The target is the flagellar protein FliS from Granulicella, a member of a family of chaperones for flagellin. The site considered here is a largely helical surface, rich in valine and alanine, with a few aromatic and charged side chains among them.

Target sequence: MTNLASLEYRRAATQQASVVGLVIALHDTLIGNLKRAADAMDRNDIATRCDQLIHGFKVITQLEAMLDRNNGGAAAVSIERFYKHVRAQMLNAQFKLDPAILRDQVRVVMEVRQAWQQVDSAPMEARRTQPNYPSAPVEILQPIETEAHTSFSCSG

Starting design, a 68-residue minibinder: MSDKELLRAIVKEFARKSTFPLFMVPHFEENEDDYAEVVREAREEGLTVEEISERVLQKNYVAMKKAI

Computed backbone of the complex, before any changes:
């Protein structure tokens, strides 16, 4: 297990070990889910649309769970409000079957992802090693490519 | 121009340029005094508007980092 694939896995896990790195990866995953769902709407692919949106909802739930409202103050409130807005727009897009709503959210989430990237690069006062959050489950960080059944809210 | 007026102009420019996500505009409004202090200190140092803008952005990035 010390071959090239194992080394690639260890490098990826190390890059995502920081809290900010995990947040960026989750934004990238969400962007992918939204893009694929919008494309699926264009071609009337109900199964793919539902699978991608379900996964996107799981990703945004994880992002909300990572917020520290006690220590983060007003910034945490503002970021939480943003994630709730994205969730609401995903539901609205699903209800209306309107891919433009999803593509608007891709643009907005990309801007927020860029802000997080600046946060990751920003210098901080001499800080100690921050506690690692548990790694996100692999299924949350990976695109859904299986024939998963979709339930309740994805009626076409 | 007051420190708060300059701050508001800076935040409006962030939103216009997409340098900064629009979702953080309410955060600046709700924390206007804290960010205006950054502006006041930077003006006392003789910094340019561009340099003051960077100070405001850096304070915001620190706040975002504390939120996770």
């Amino acid at each position: 297990m010390t071959n090239l694939a194992s080394l690639e896995y260890r490098r990826a896990a190390t890059q995502q070990a920081s809290v900010v790195g995990l947040v960026i990866a989750l934004h990238d995953t969400l962007i992918g889910n939204l893009k694929r769902a919008a494309d699926a709407m264009d071609r009337n692919d109900i199964a793919t649309r539902c699978d991608q949106l379900i996964h996107g909802f799981k990703v945004i739930t994880q992002l909300e769970a990572m917020l520290d409202r006690n220590n983060g103050g007003a910034a945490a409130v503002s970021i939480e409000r943003f994630y709730k807005h994205v969730r609401a727009q995903m539901l609205n897009a699903q209800f209306k079957l309107d891919p433009a709503i999803l593509r608007d959210q891709v643009r907005v989430v990309m801007e927020v992802r860029q802000a997080w990237q600046q946060v990751d690069s920003a210098p901080m006062e001499a800080r100690r090693t921050q506690p690692n959050y548990p790694s996100a489950p692999v299924e949350i960080l990976q695109p859904i490519e299986t024939e998963a059944h979709t339930s309740f809210s994805c009626s076409g | 121009m007051s420190d708060k007026e300059l701050l508001r102009a800076i935040v409006k420019e962030f939103a216009r340029k997409s340098t900064f996500p629009l979702f953080m505009v309410p955060h600046f409004e709700e924390n206007e005094d804290d960010y205006a202090e950054v502006v006041r200190e930077a003006r006392e140092e003789g910094l340019t508007v561009e340099e003051i803008s960077e100070r405001v952005l850096q304070k915001n990035y620190v706040a975002m980092k504390k939120a996770i």

All structures and effects on binding described here are computed, and none is measured.

At the start, the binder's second helix lays Pro21, Phe23, Met24 and His27 against target residues including Ala75, Ser78, Phe82 and Val112. Its third helix contributes Tyr61, Met64, Lys65 and Ala67, and its terminal Ile68 rests among target Val19, Val20, Val23 and Trp116. Each variant is built on the running best and compared with it.

## Variant 1: N31V and A67I

Together, N31V and A67I are predicted to be very harmful. Binder Asn31, in the second helix, only grazes target Ala74, while binder Ala67 lies against target Ala75 and Ala76 and shares a backbone hydrogen bond with Asp68. The variant cannot be placed reliably on the target. Isoleucine may crowd the alanine's space, but the two effects cannot be separated here. The starting design is retained.

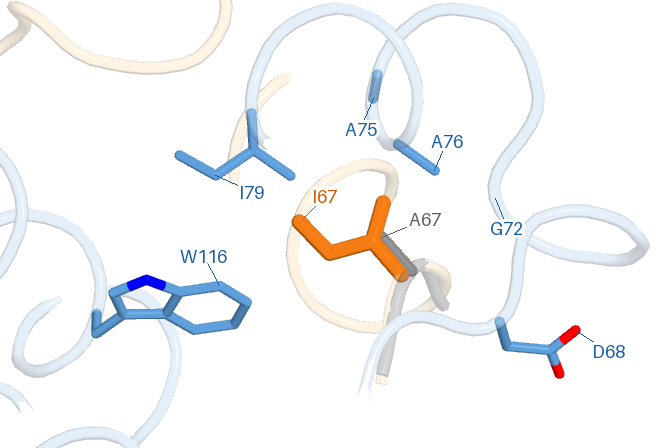
A67I near target Asp68, Ala75 and Ala76, with the old side chain in gray, the new one in orange and target residues in blue. These views use one predicted model apiece and draw its polar contacts as dashes; the text counts only contacts that most of the models share.

## Variant 2: M24R and Y61H

With M24R and Y61H, the modelled interaction gets much weaker. Originally, binder Met24 covers target Ala75 and Ser78, and binder Tyr61 meets target Gln118 and Val119. No dependable bound arrangement emerges after mutation. A charge and a smaller, more polar ring plausibly suit these uncharged patches poorly, and neither is kept.

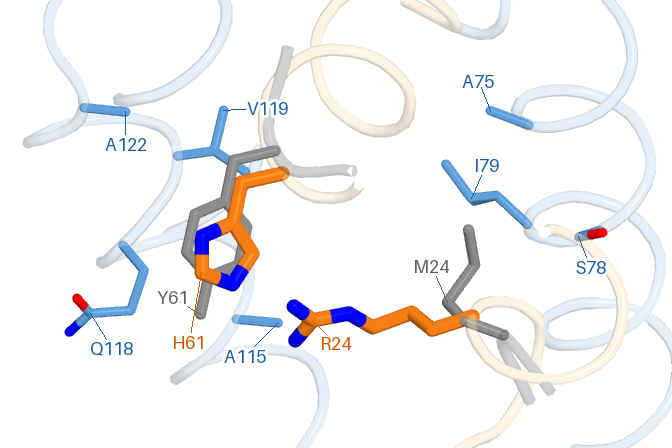
M24R and Y61H, laid onto the earlier design's pose, with target Ala75, Ser78, Gln118 and Val119.

## Variant 3: F23Y

F23Y is predicted to be harmless, with no clear benefit. Binder Phe23 contacts target Ser78, Ile79, Phe82 and Val112, whereas the tyrosine lies against Arg81, Phe82 and His85. The hydroxyl may favor these more polar neighbours, in a roughly even exchange. The running best keeps phenylalanine.

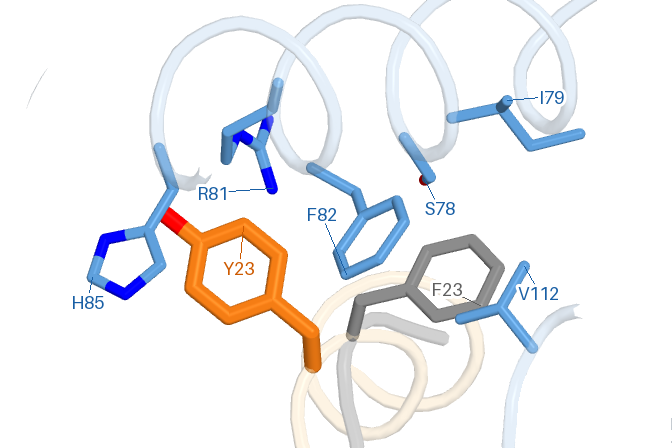
F23Y among target Ser78, Ile79, Arg81, Phe82, His85 and Val112.

## Variant 4: Q58Y and K65R

The third-helix mutations Q58Y and K65R are predicted to boost binding. Binder Gln58 hardly reaches target Ala122 and Pro123, but tyrosine settles against Ala122. Binder Arg65 keeps the lysine's contacts with target Val119 and Met124, gives up Val20, and hydrogen-bonds to the Val119 backbone. Binder Thr19 also gains contact with target Val108. Either the broader ring or the new bond could explain the gain, and both mutations are carried forward.

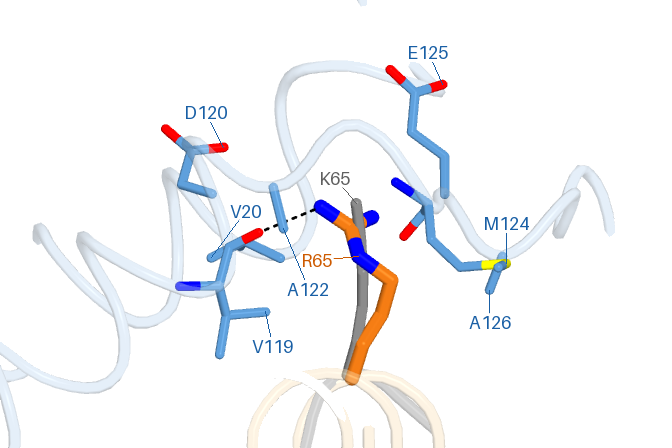
K65R with target Val20, Val119 and Met124.

## Variant 5: S18M

S18M is expected to hurt. Binder Ser18, in the loop before the second helix, only brushes target Glu111. Methionine makes fuller contact, but binder Thr19 loses target Val108 and its backbone hydrogen bond to Glu111, and binder Pro21 replaces Phe20 against target Val112. The longer side chain appears to displace its neighbours, and serine stays.

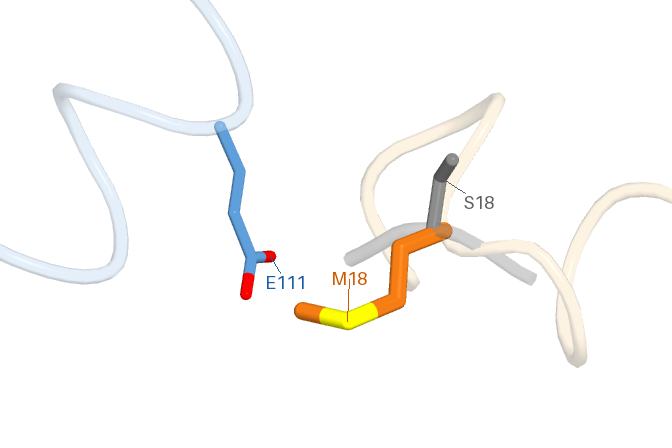
S18M beside target Glu111, with the old binder laid onto the new pose.

## Variant 6: L22K and E30K

Predicted affinity is higher with L22K and E30K, both in the second helix. Binder position 22 has no lasting target contact before or after, and position 30 touches target Ala74 either way, so the contacts do not explain the gain. A more positive charge or the removal of an exposed leucine might contribute. Both lysines join the running best.

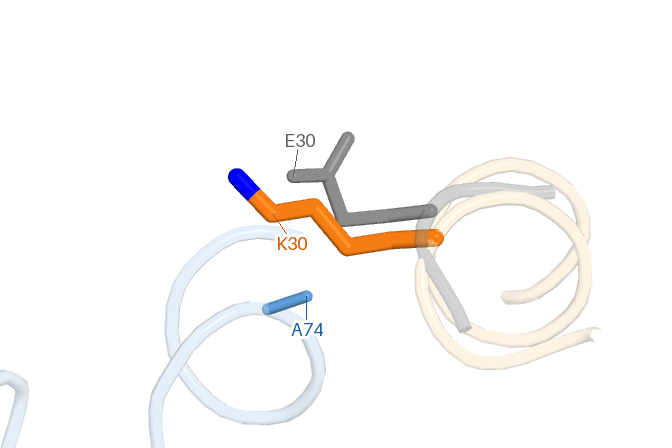
E30K next to target Ala74.

## Variant 7: F23Y and Y61I

Combining F23Y with Y61I is predicted to diminish binding sharply. In the running best, binder Phe23 now lies against target Arg81, Phe82 and His85, with its backbone bonded to Ser78; tyrosine keeps only Phe82 and His85. Binder Tyr61 spans target Ala115, Gln118 and Val119, while isoleucine reaches only Val119. The earlier tolerance of F23Y casts suspicion on Y61I, although the background has since changed. The pair is discarded.

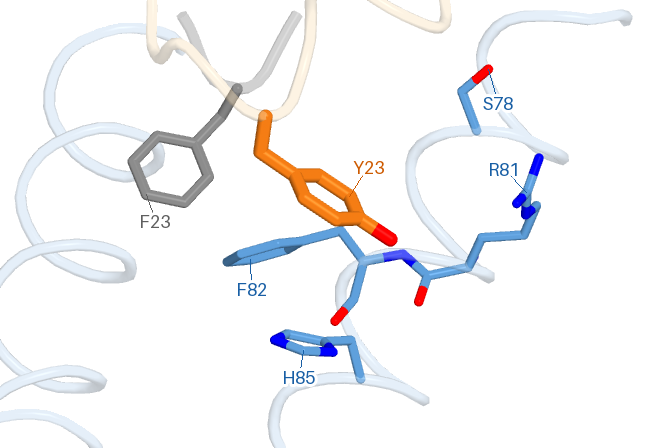
F23Y with target Ser78, Arg81, Phe82 and His85, the old binder overlaid on the new pose.

## Variant 8: F20R

F20R makes the modelled interaction far weaker. Binder Phe20, early in the second helix, sits against target Phe82, Val112 and Ala115, and its backbone bonds to Glu111. Arginine retains only Ala115 and adds a hydrogen bond to target Gln118. That bond seems a poor substitute for an aromatic ring in a hydrophobic patch, and Phe20 remains.

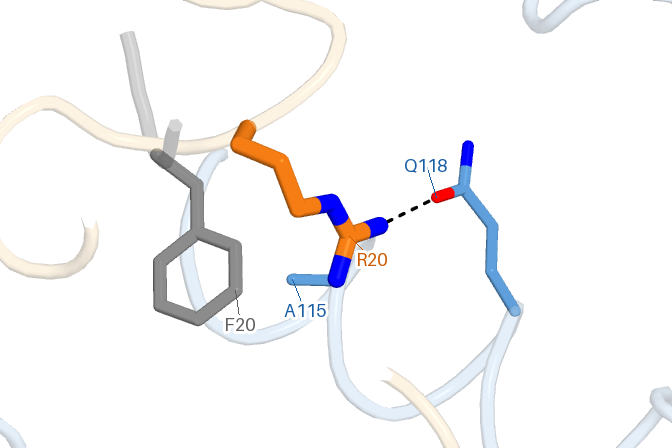
F20R with target Ala115 and Gln118, the old binder laid onto the new pose.

## Variant 9: M24F and Y61R

M24F and Y61R together are expected to hurt considerably. At binder position 24, phenylalanine contacts target Ile79 in place of Ala75 and Ser78. Binder Arg61 still meets target Gln118 and Val119 but misses Ala115, and binder Lys30 leaves target Ala74. A rigid ring may fit less well than flexible methionine, and arginine may cover the surface less well than tyrosine. Neither is adopted.

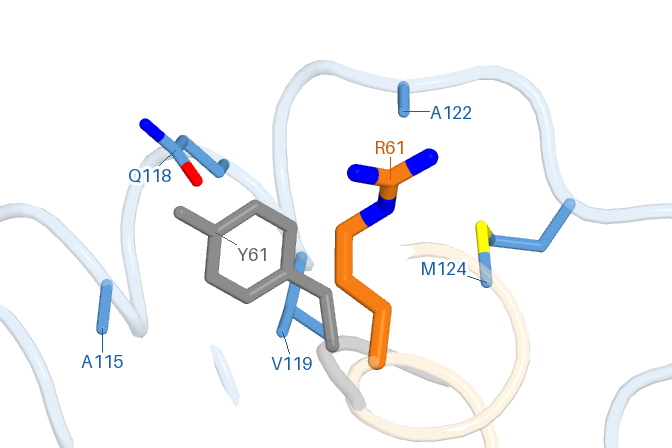
Y61R near target Ala115, Gln118 and Val119.

## Variant 10: M24L and Y58F

Predicted affinity is much lower with M24L and Y58F. Binder Leu24 only skims target Ser78, where methionine engages both Ala75 and Ser78. Binder Phe58 keeps the tyrosine's current contact with target Pro123. The binder also shifts, and its Thr19 and Phe20 lose target Val108 and Phe82, respectively. Leucine's shorter reach is a plausible cause, though the missing hydroxyl cannot be excluded. The running best is unchanged.

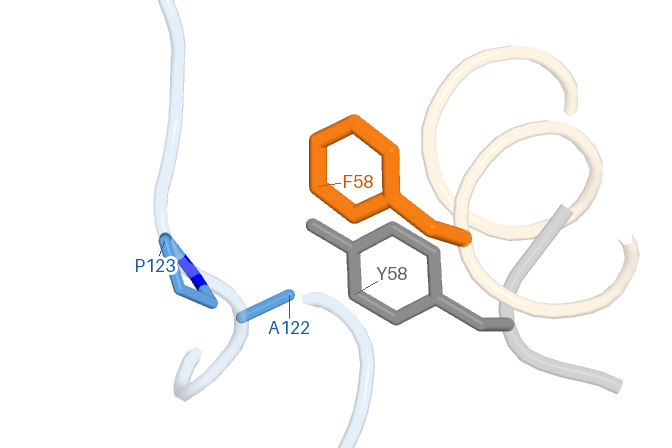
Y58F beside target Ala122 and Pro123.

## Variant 11: R65M and A67K

R65M with A67K is predicted to be severely harmful. Binder Arg65 contacts target Gln16, Val119 and Met124 and bonds to the Val119 backbone, while binder Ala67 sits against target Ala76. The variant yields no trustworthy complex. Methionine cannot donate arginine's side-chain hydrogen bond, and lysine may be too large for the alanine's place. Both mutations are dropped.

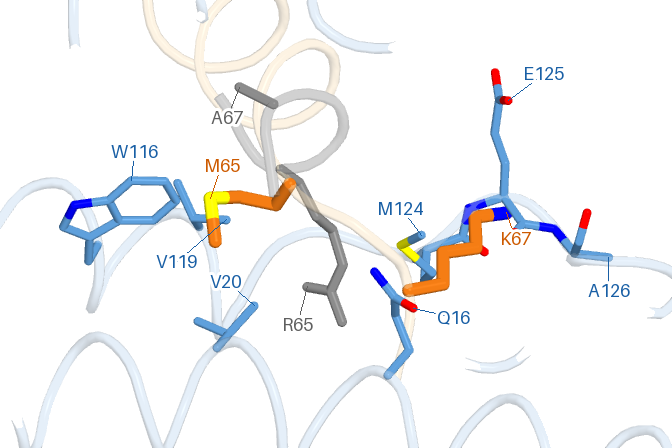
R65M and A67K, laid onto the earlier design's pose, with target Gln16, Trp116, Val119 and Met124.

## Variant 12: A67I

On its own, A67I is predicted to diminish binding. The isoleucine preserves the backbone bond with target Asp68 and touches Ala75 and Trp116 as well as Ala76. Farther away, however, binder Thr19 loses target Val108 and Glu111, and binder Phe20 loses target Phe82. Extra bulk here seems to buy local contact at the expense of the second helix, and alanine is retained.

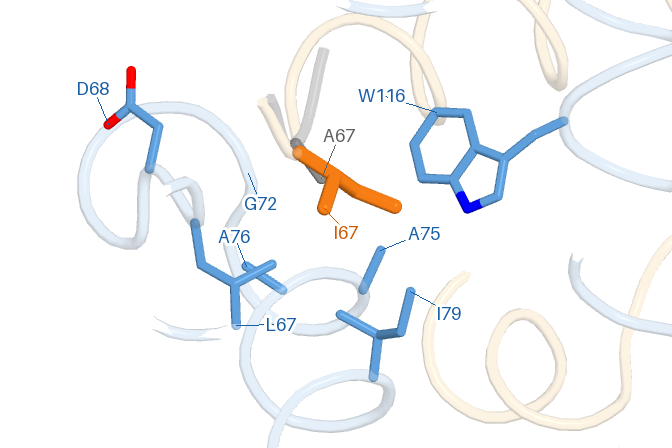
A67I among target Asp68, Ala75, Ala76 and Trp116.

## Variant 13: S18N and T19V

The modelled interaction gets much weaker with S18N and T19V. Binder Asn18, like serine, scarcely meets target Glu111. Binder Val19 has no persistent contact, whereas threonine touches target Val108 and bonds through its backbone to Glu111. Binder Phe20 also loses target Phe82, Glu111 and Val112. Since valine and threonine are similar in shape, the hydroxyl may help position this segment, but the asparagine could equally disturb it. Neither is kept.

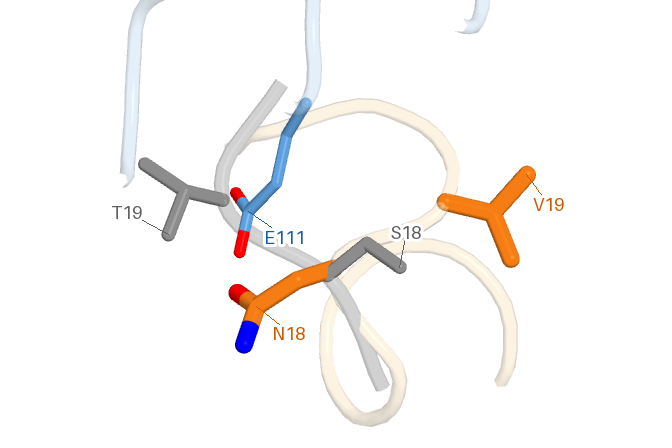
S18N and T19V near target Glu111, with the old binder overlaid on the new pose.

## Variant 14: Y61F and A67S

Y61F and A67S are jointly expected to hurt a great deal. Binder Phe61 keeps target Gln118 and Val119 but trades Ala115 for Ala122 and Met124. Binder Ser67 keeps the alanine's contacts and adds a hydrogen bond to the backbone of target Ala76. Meanwhile, binder Thr19 and Phe20 again lose contacts with target Val108, Glu111 and Phe82, which may outweigh the local gains. The running best stands.

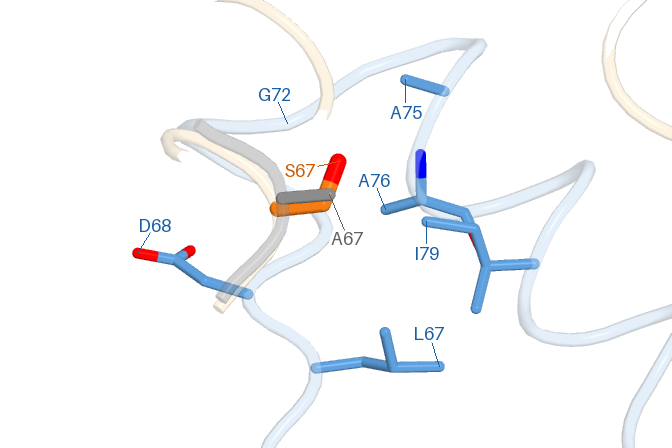
A67S with target Asp68, Ala75 and Ala76.

## Variant 15: F23M and N31I

F23M with N31I lowers predicted affinity substantially. Binder Met23 holds target Phe82 but loses Arg81, His85 and the bond to Ser78. Binder Ile31 makes firmer contact with target Ala74 than asparagine does, while binder Lys30 comes close to the like-charged target Arg81. Reduced aromatic packing and charge repulsion may both contribute, and the variant is set aside.

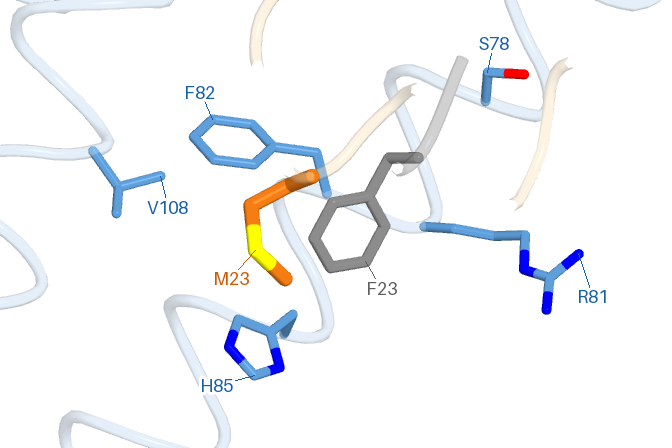
F23M with target Ser78, Arg81, Phe82 and His85.

## Variant 16: I68V

I68V, at the binder's C terminus, is predicted to be harmful. Valine still touches target Val19, Val23 and Trp116 but no longer reaches Val20. Being one methylene smaller, it probably fills this hydrophobic pocket less completely, and a new contact between binder Lys66 and target Asn71 does not appear to compensate. Isoleucine stays.

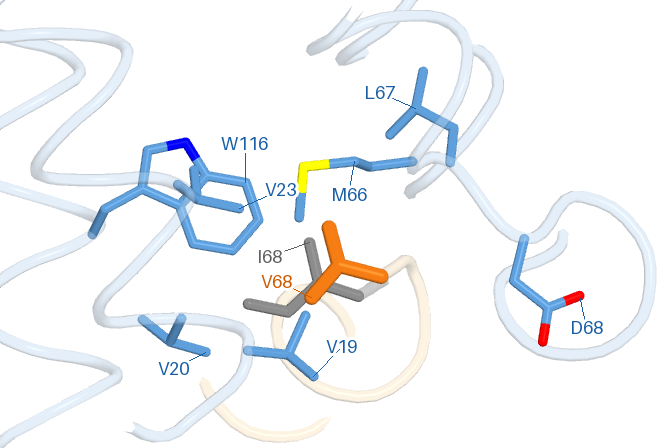
I68V among target Val19, Val20, Val23 and Trp116.

## Variant 17: P21M

P21M is predicted to be helpful. Binder Pro21 only grazes target Glu111, and methionine has no stable target contact, so the benefit is probably indirect. Binder Ser18 gains a hydrogen bond to target Glu111, while binder Phe20 loses its backbone bond to that residue and gains contact with target Ile79. Removing proline's backbone constraint may let the start of the second helix settle more favorably. This variant becomes the running best.

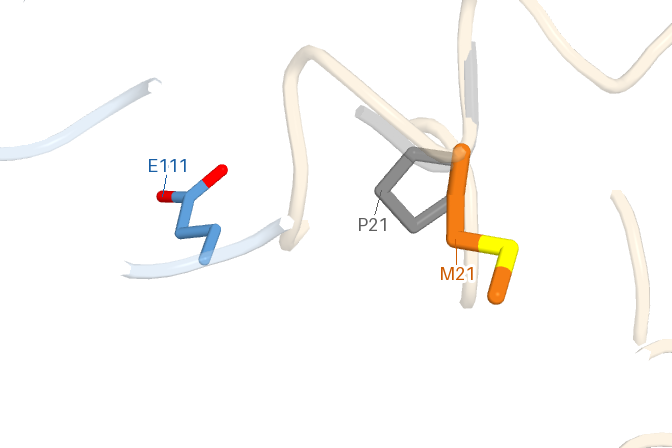
P21M near target Glu111.

## Variant 18: K30I and R65M

K30I and R65M are predicted to diminish binding greatly. Binder Ile30 loses the lysine's contact with target Ala74. Binder Met65 keeps the arginine's current contacts with target Val20 and Val119, exchanges Met124 for Arg127, and bonds through its backbone to Arg128. These changes do not clearly explain so large a loss, though both mutations remove a positive charge. Neither is carried forward.

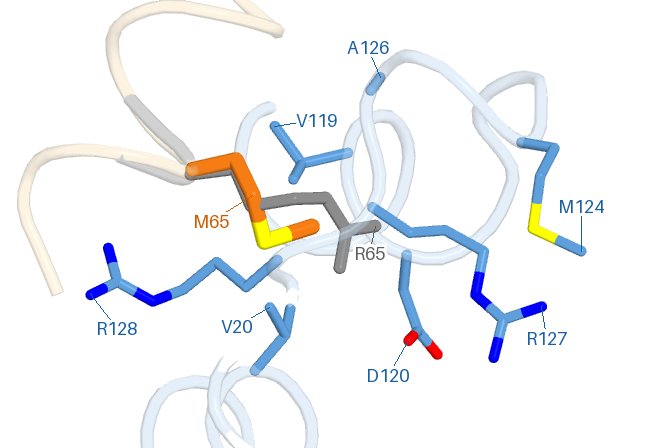
R65M with target Val20, Val119, Met124, Arg127 and Arg128.

## The best design and what the target favors

The best design overall is variant 17, which carries P21M, L22K, E30K, Q58Y and K65R. It is predicted to bind far better than the starting design, and its interface is modelled with confidence.

Final sequence: MSDKELLRAIVKEFARKSTFMKFMVPHFEKNEDDYAEVVREAREEGLTVEEISERVLYKNYVAMRKAI

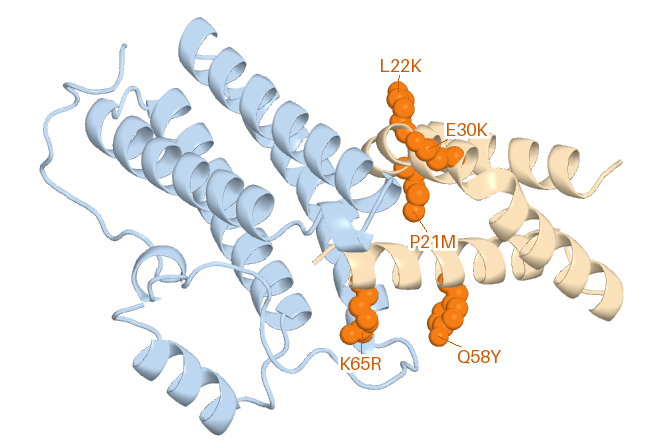
The whole final complex, with the target in pale blue, the binder in pale orange and side chains that differ from the start as orange spheres.

The predictions favor a mainly hydrophobic interface spread over two binder helices. On the second helix, they favor aromatic Phe20 against target Ile79, Phe82 and Val112, an aromatic ring at position 23 against target Arg81, Phe82 and His85, and flexible Met24 over target Ala75 and Ser78. The binder's small, polar Ser18 and Thr19 hold the start of this helix at target Glu111 and Val108, and many poorer variants lose contacts there.

On the third helix, the favored arrangement puts Tyr58 on target Ala122 and Pro123, Tyr61 across target Ala115, Gln118 and Val119, and Arg65 against target Val20, Val119 and Met124. Binder Met64, never varied, provides nonpolar packing around target Trp116. Small Ala67 suits the close backbone approach to target Asp68, and terminal Ile68 fares better than valine in the neighbouring pocket. At the margins, the predictions prefer methionine to proline at binder position 21, and lysines at positions 22 and 30 taken together.

The predictions disfavor arginine at binder position 20, added bulk at 18 or 67, and a shorter side chain at 68. Every replacement of Met24, Tyr61 or Arg65 also fares poorly, though always alongside another mutation, so their individual importance remains an inference. More generally, an added contact or hydrogen bond is not expected to help if it costs the packing of binder Thr19 and Phe20.